An isoleucine on a loop of the target, the first of two in a row, meets side chains from two helices of the starting binder. The target is an AAA family ATPase from Paenibacillus, possibly a single domain of it.

Target sequence: MFNNLRSEIENFYTSTADFMFVDGYSGTGKSLFAMHICEDINRVTIINSAVLTNVPSSGSEKEFIISLLRKMDLNPLRKTTLELEAQLLLTISQYLILVIDDSQNLLISNRLILKHFSLLSRVVDQTNIKVLYMGTLPFQSHIESMNIANINRRSIHYSLIA

Starting binder, 66 residues: MREEQMRRFRRLLEKAYATGSSEAVEEVKREFDAIMADPDLTKLEAQEFQRLQQQVGYEHEARQRQ

Here is the predicted structure of the unmutated complex.
Amino acid sequence: MFNNLRSEIENFYTSTADFMFVDGYSGTGKSLFAMHICEDINRVTIINSAVLTNVPSSGSEKEFIISLLRKMDLNPLRKTTLELEAQLLLTISQYLILVIDDSQNLLISNRLILKHFSLLSRVVDQTNIKVLYMGTLPFQSHIESMNIANINRRSIHYSLIA
Amino acid sequence: MREEQMRRFRRLLEKAYATGSSEAVEEVKREFDAIMADPDLTKLEAQEFQRLQQQVGYEHEARQRQ
Repeated sequence: MFNNLRSEIENFYTSTADFMFVDGYSGTGKSLFAMHICEDINRVTIINSAVLTNVPSSGSEKEFIISLLRKMDLNPLRKTTLELEAQLLLTISQYLILVIDDSQNLLISNRLILKHFSLLSRVVDQTNIKVLYMGTLPFQSHIESMNIANINRRSIHYSLIA
Repeated sequence: MREEQMRRFRRLLEKAYATGSSEAVEEVKREFDAIMADPDLTKLEAQEFQRLQQQVGYEHEARQRQ
């Protein structure tokens, strides 16, 4: 199951794509796999190259940025969303890959999805990072069906049940 | 082409893996920061420097298993 996904992630690293969207059934070990991918990369690099975070169930962009900064060992204090985004861009620019688990939490609304991709498009455009989303069904197919042109043209899509 | 920067960065990485010293690790970090600060560095080039870290790290692991 995960051998083909690992192979496709290797293709993602060398491609021009900025995003990769993965979904599969609940309970298939996606979160453990995401953790192992990040651990494997960080084990063999001196400068941390992978970071794993979650999409918060709240849908808050501010909470997403704060949570991500904490995964990079920062403790942001009483900052505006604009200040948090600036701190994120500075900090995440040294990473190769951002892995975002529980990505199905974006499916609360299409407005949240579009807001999230507005932020992450700025991140990938202003840094060197690639973004791997992992979520339960129907995350990947829902994002693909929205046909967001500036996202789909820059993306690889993978379903563990394909 | 960034060939000299790549060779220098590889040497610093190899030194850091070989010695394990905090001084050698800091030297890698300073060189990486200097490379990434170049306004002419392309995204593809930056990713190549990051992938070089992985390559050297895997090479080091392979040598440890001999």

All structures and outcomes here are computed, and none has been tested by experiment. Each candidate is made from the reference, the leading design at that point, and compared with it. Replaced residues are always the binder's, and the residues they touch are the target's.

## Candidate 1

Q: Binder Gln47, on helix 3, touches target Leu96 and hydrogen-bonds to the Asn128 backbone. What does arginine in its place do?

A: Predicted binding is essentially unchanged, so the reference stays. Arginine keeps the backbone bond, adds one to Ile129 and forms a salt bridge with Asp18, but repulsion from nearby Lys130 may cancel the gain.

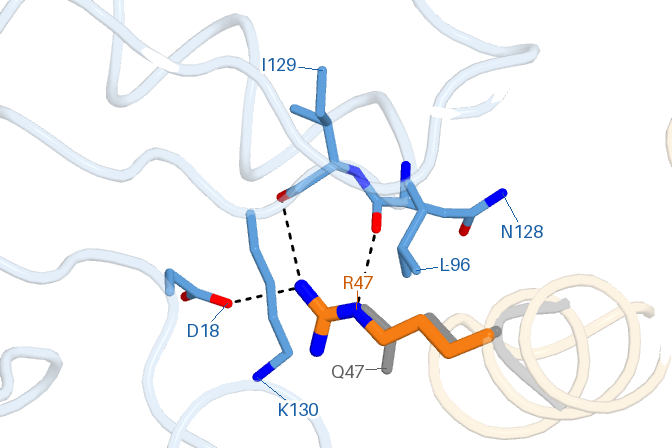
Arginine (orange) in place of Gln47 (gray), with target Asp18, Leu96, Asn128, Ile129 and Lys130 (blue). Dashes in these pictures mark polar contacts in a single prediction; the text follows the consensus of the predictions, so the two can differ.

## Candidate 2

Q: What follows from tyrosine in place of Lys29, leucine in place of Phe32 and arginine in place of Gln53? Lys29 grazes target Ile47, Phe32 rests against Ile47 and Gln94, and Gln53 hydrogen-bonds to Ser49 and the backbone of Ile46 and Ile47.

A: Predicted binding is reduced, and the binder cannot be placed reliably. Disturbing the hydrogen bonds of Gln53 is one possible cause.

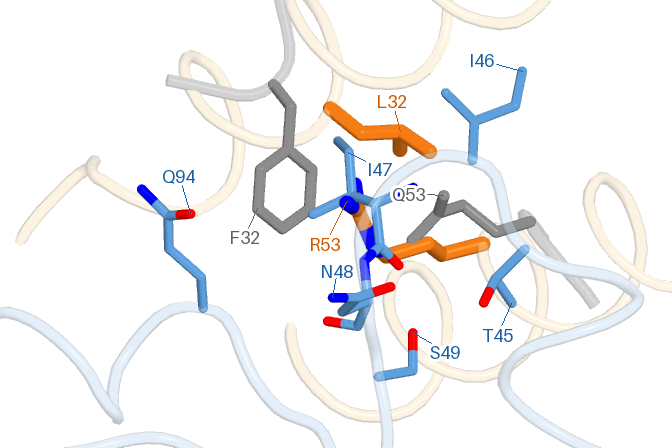
Arg53 and Leu32, overlaid on the earlier pose, near target Ile46, Ile47, Ser49 and Gln94.

## Candidate 3

Q: Binder Leu13 brushes target Ile46, while Tyr17 and Gln50 bond to the backbone of Val44 and Gln94 respectively. How do valine in place of Leu13, methionine in place of Tyr17 and asparagine in place of Gln50 fare?

A: The set reduces predicted binding and leaves the pose uncertain. Methionine lacks tyrosine's hydroxyl and the other two side chains are shortened, so several contacts may suffer.

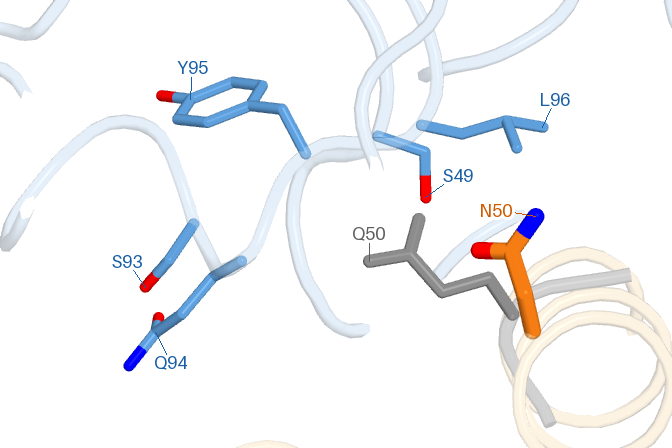
Asn50, overlaid on the earlier pose, near target Gln94 and Leu96.

## Candidate 4

Q: Binder Glu61, late in helix 3, forms a salt bridge with target Arg43. What happens with methionine there?

A: Predicted binding holds about level, and glutamate stays. Methionine only skims Arg43 and Val44, which suggests the salt bridge is dispensable in this design.

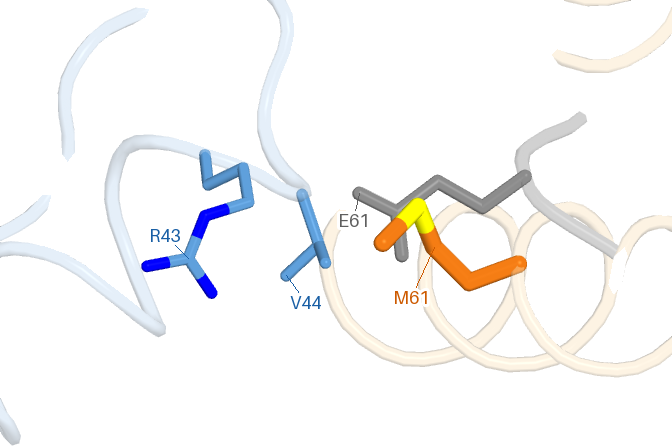
Methionine in place of Glu61, beside target Arg43 and Val44.

## Candidate 5

Q: What about isoleucine in place of Leu41, asparagine in place of Gln54 and aspartate in place of Tyr58? Leu41, in a loop, has no lasting contact; Gln54 lies against target Val44 and Thr45, and Tyr58 against Val44.

A: Predicted binding is reduced, with no dependable pose. Short polar side chains probably cover Val44 poorly, though no replacement is tested alone.

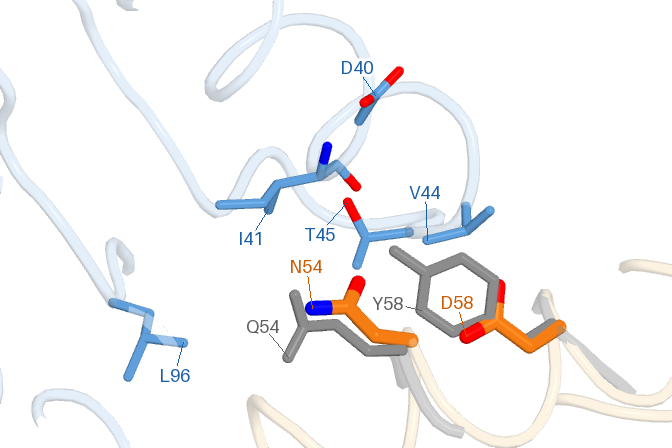
Asn54 and Asp58, overlaid on the earlier pose, near target Val44 and Thr45.

## Candidate 6

Q: Binder Leu13, on helix 1, just reaches target Ile46. Does isoleucine in its place matter?

A: Predicted binding is improved, and this becomes the reference. Ile13 settles against Ile46, perhaps because its earlier branch point puts nonpolar bulk closer to that side chain.

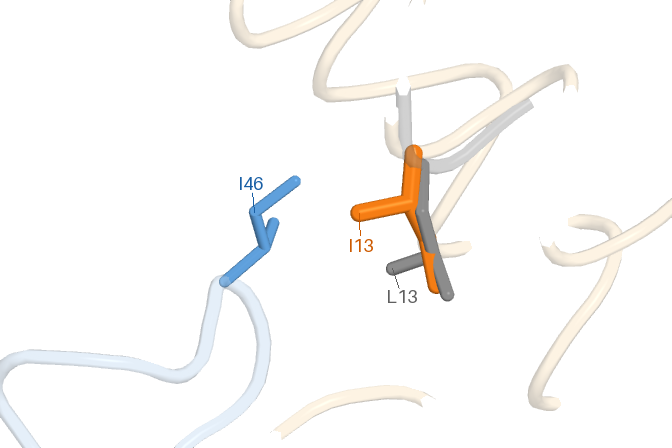
Isoleucine in place of Leu13, beside target Ile46.

## Candidate 7

Q: Binder Phe32 contacts target Ile47 and Gln94, Gln47 bonds to the Asn128 backbone, and Gln54 meets Val44 and Thr45. What comes of aspartate in place of Phe32, leucine in place of Gln47 and asparagine in place of Gln54?

A: Predicted binding is greatly reduced, and the binder's position is in doubt. A charge beside nonpolar Ile47 could be costly, as could leucine's inability to hydrogen-bond.

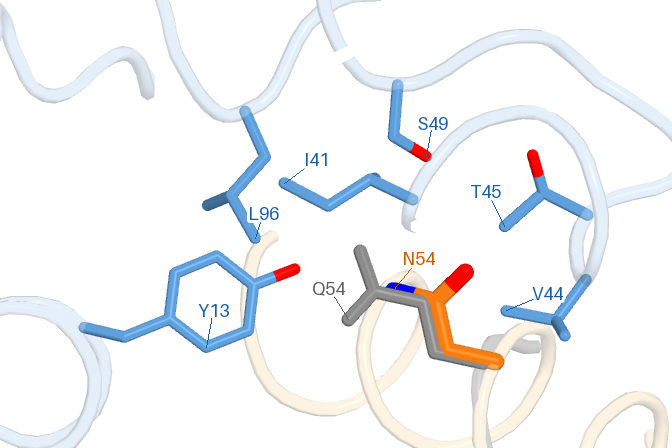
Asn54, overlaid on the earlier pose, near target Val44 and Thr45.

## Candidate 8

Q: How does tryptophan do in place of Gln47, which sits by target Leu96 and bonds to the Asn128 backbone?

A: It sharply reduces predicted binding, and no trustworthy pose emerges. Since flexible arginine is tolerated, the rigid double ring may fit badly or miss the backbone bond.

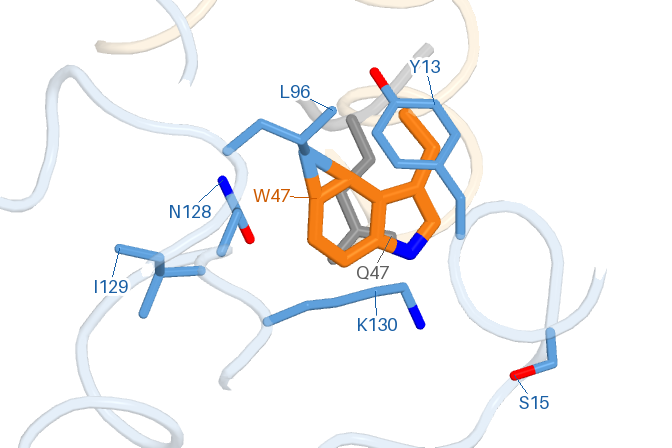
Tryptophan in place of Gln47, with target Leu96, Asn128 and Lys130.

## Candidate 9

Q: Binder Ala16, on helix 1, lightly touches target Ile46. What does isoleucine in its place bring?

A: Predicted binding is much reduced, with the pose unresolved. The contacts offer no explanation, though the position may lack room for a larger residue.

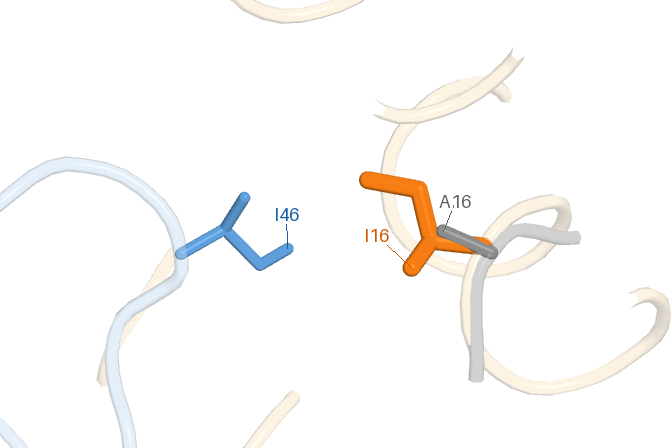
Isoleucine in place of Ala16, with target Ile46.

## Candidate 10

Q: Binder Gln54 lies against target Val44 and Thr45. What is the effect of leucine in its place?

A: Predicted binding is improved, and Leu54 joins Ile13 in the reference. Leucine keeps Thr45 and reaches Ile41, a nonpolar neighbour that likely suits it better than it suits an amide.

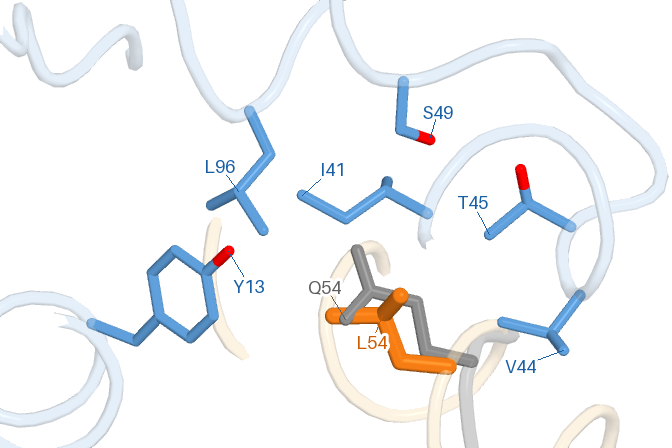
Leucine in place of Gln54, among target Ile41, Val44 and Thr45.

## Candidate 11

Q: Binder Glu61 now touches target Val44 as well as pairing with Arg43. What if arginine takes its place?

A: Predicted binding is reduced. Although Leu54 gains contact with Tyr13, the new positive charge sits near Arg43 and probably repels it.

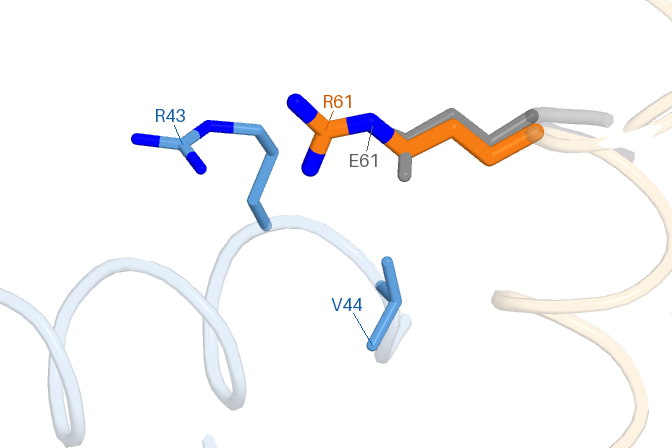
Arginine in place of Glu61, near target Arg43 and Val44.

## Candidate 12

Q: And tyrosine in place of Glu61, the partner of target Arg43?

A: This also reduces predicted binding. Tyrosine retains only the Val44 contact. Methionine gave up the salt bridge harmlessly in an earlier reference, so that loss may not be the whole explanation.

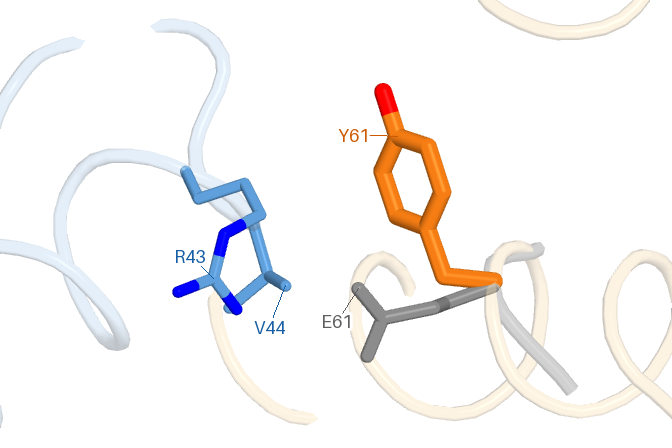
Tyrosine in place of Glu61, near target Arg43 and Val44.

## Candidate 13

Q: What results from isoleucine in place of Arg51, tyrosine in place of Leu54 and tryptophan in place of Tyr58? Arg51 touches target Thr14 and bonds to the Tyr13 backbone, Leu54 meets Ile41 and Thr45, and Tyr58 covers Val44.

A: Predicted binding is reduced. Ile51 keeps only Thr14, Trp58 stays on Val44, and Tyr54 spreads further and hydrogen-bonds to Glu10. The contacts do not readily account for the decline.

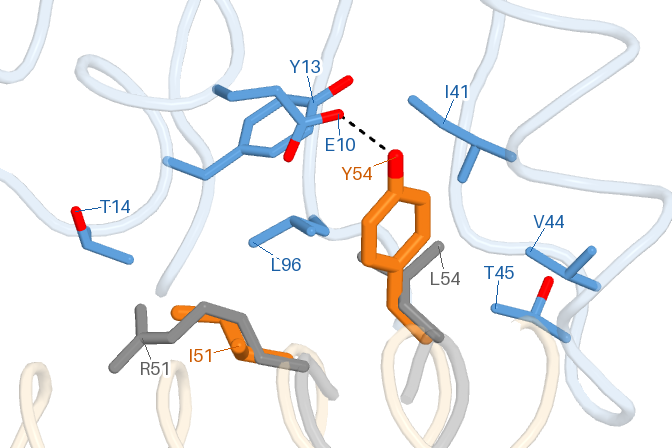
Tyr54 and Ile51, with target Glu10, Tyr13, Thr14 and Ile41.

## Candidate 14

Q: Binder Lys43, early in helix 3, pairs with target Asp18, bonds to the Val124 backbone and touches Asn128. How does valine do in its place?

A: Predicted binding is reduced by a wide margin. Valine meets Ser93 and Thr127 instead, and binder Tyr17, Phe32 and Ala46 all lose contacts. The lysine's long, charged side chain appears to hold the binder in register.

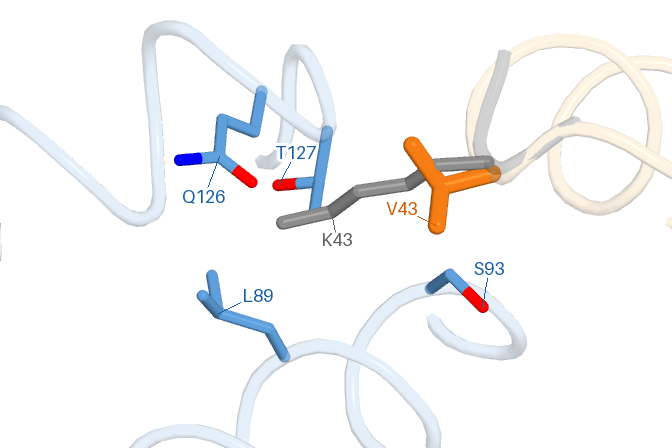
Valine in place of Lys43, with the old binder overlaid on the new pose, near target Ser93 and Thr127.

## Candidate 15

Q: Binder Val25 grazes target Ile46, Gln50 touches Leu96 and bonds to the Gln94 backbone, and Leu54 meets Ile41 and Thr45. What follows from glutamate in place of Val25 and glycine in place of both Gln50 and Leu54?

A: Predicted binding is strongly reduced. Glu25 reaches Ile46, but the glycines make scant contact and binder Gln53 loses its bond to Ser49. Glycine probably leaves gaps and loosens helix 3.

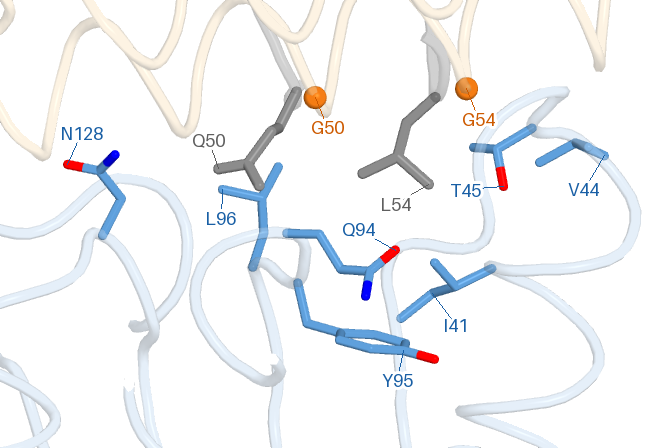
Gly50 and Gly54, facing target Val44, Thr45 and Leu96.

## Candidate 16

Q: What about lysine in place of Gln50, glutamate in place of Arg51 and lysine in place of Glu61? The old residues bond to the target's Gln94 backbone, Tyr13 backbone and Arg43 side chain respectively.

A: Together they greatly reduce predicted binding. Lys50 finds new backbone partners, but Glu51 leaves Tyr13, Lys61 approaches like-charged Arg43, and binder Lys43 and Gln47 lose their backbone bonds. Repulsion and those lost bonds may outweigh the additions.

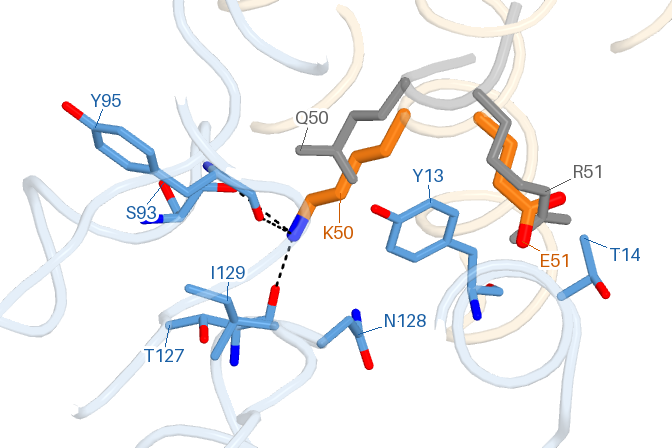
Lys50 and Glu51, with target Tyr13, Thr14, Ser93, Tyr95 and Thr127.

## Candidate 17

Q: Binder Val25 skims target Ile46, while Gln50 and Arg51 bond to the backbone of Gln94 and Tyr13. What comes of lysine in place of Val25, isoleucine in place of Gln50 and leucine in place of Arg51?

A: Predicted binding is improved, and all three enter the reference. Lys25 lies against Ile46, Ile50 against Leu96, and Leu51 against Tyr13 and Leu96. Nonpolar burial seems to repay the lost hydrogen bonds, though credit cannot be divided.

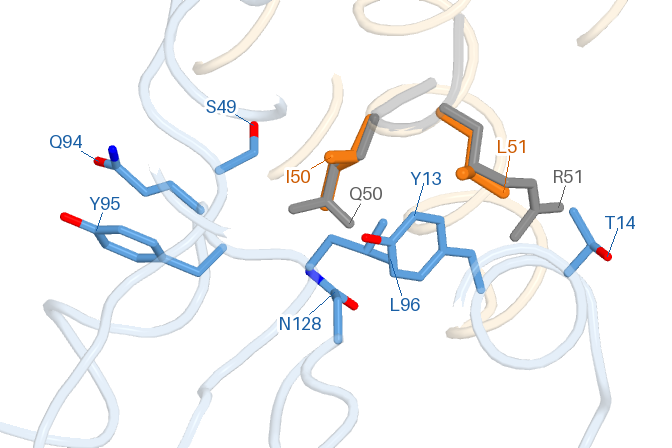
Ile50 and Leu51, with target Tyr13, Gln94 and Leu96.

## Candidate 18

Q: In this reference, Gln47 touches target Leu96 and still bonds to the Asn128 backbone. How does arginine in its place fare now?

A: Predicted binding is about the same, so glutamine remains. Arginine preserves the bond and the Leu96 contact, but its added contact with Lys130 is probably offset by their like charges.

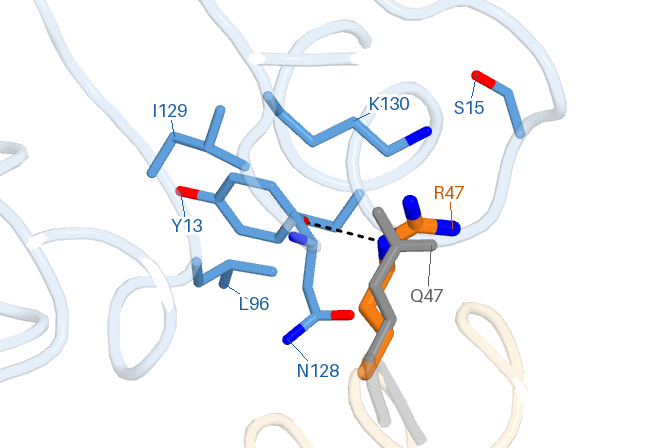
Arginine in place of Gln47, with target Leu96, Asn128 and Lys130.

## The resulting design

Candidate 17 is the best overall, carrying Ile13, Lys25, Ile50, Leu51 and Leu54. Its predicted binding is greatly improved over the start, and its interface is modelled with confidence.

Final sequence: MREEQMRRFRRLIEKAYATGSSEAKEEVKREFDAIMADPDLTKLEAQEFILLQLQVGYEHEARQRQ

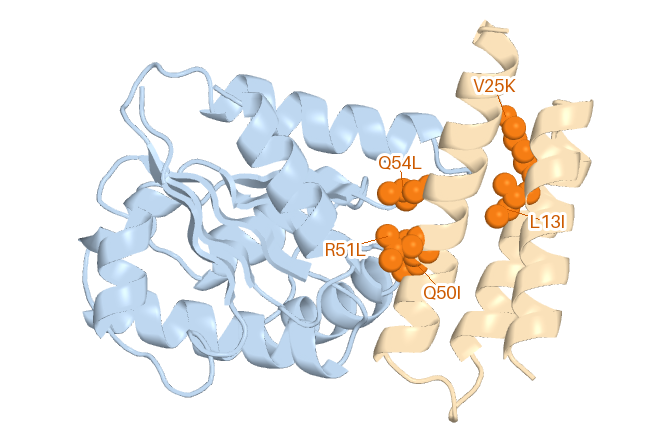
The final complex, with the target pale blue, the binder pale orange and side chains that differ from the start as orange spheres.

## What the target wants

The predictions favor aliphatic side chains at binder positions 50, 51 and 54, covering target Leu96, Tyr13 and Ile41, and isoleucine at 13 near target Ile46. Binder Tyr17, Lys25, Val28 and Phe32 flank the target's isoleucine pair, and Tyr58 covers Val44, though none is tested alone.

Around this nonpolar surface, they favor lysine at binder position 43 for target Asp18, and a flexible hydrogen-bond donor at 47 for the Asn128 backbone. Binder Gln53 keeps its bonds to the isoleucine loop, and glutamate at 61 suits target Arg43, with methionine tolerated earlier.

They disfavor valine at binder position 43, tryptophan at 47, isoleucine at 16, and arginine or tyrosine at 61. Combinations that shrink positions 32, 50 or 54 also fare poorly in the models.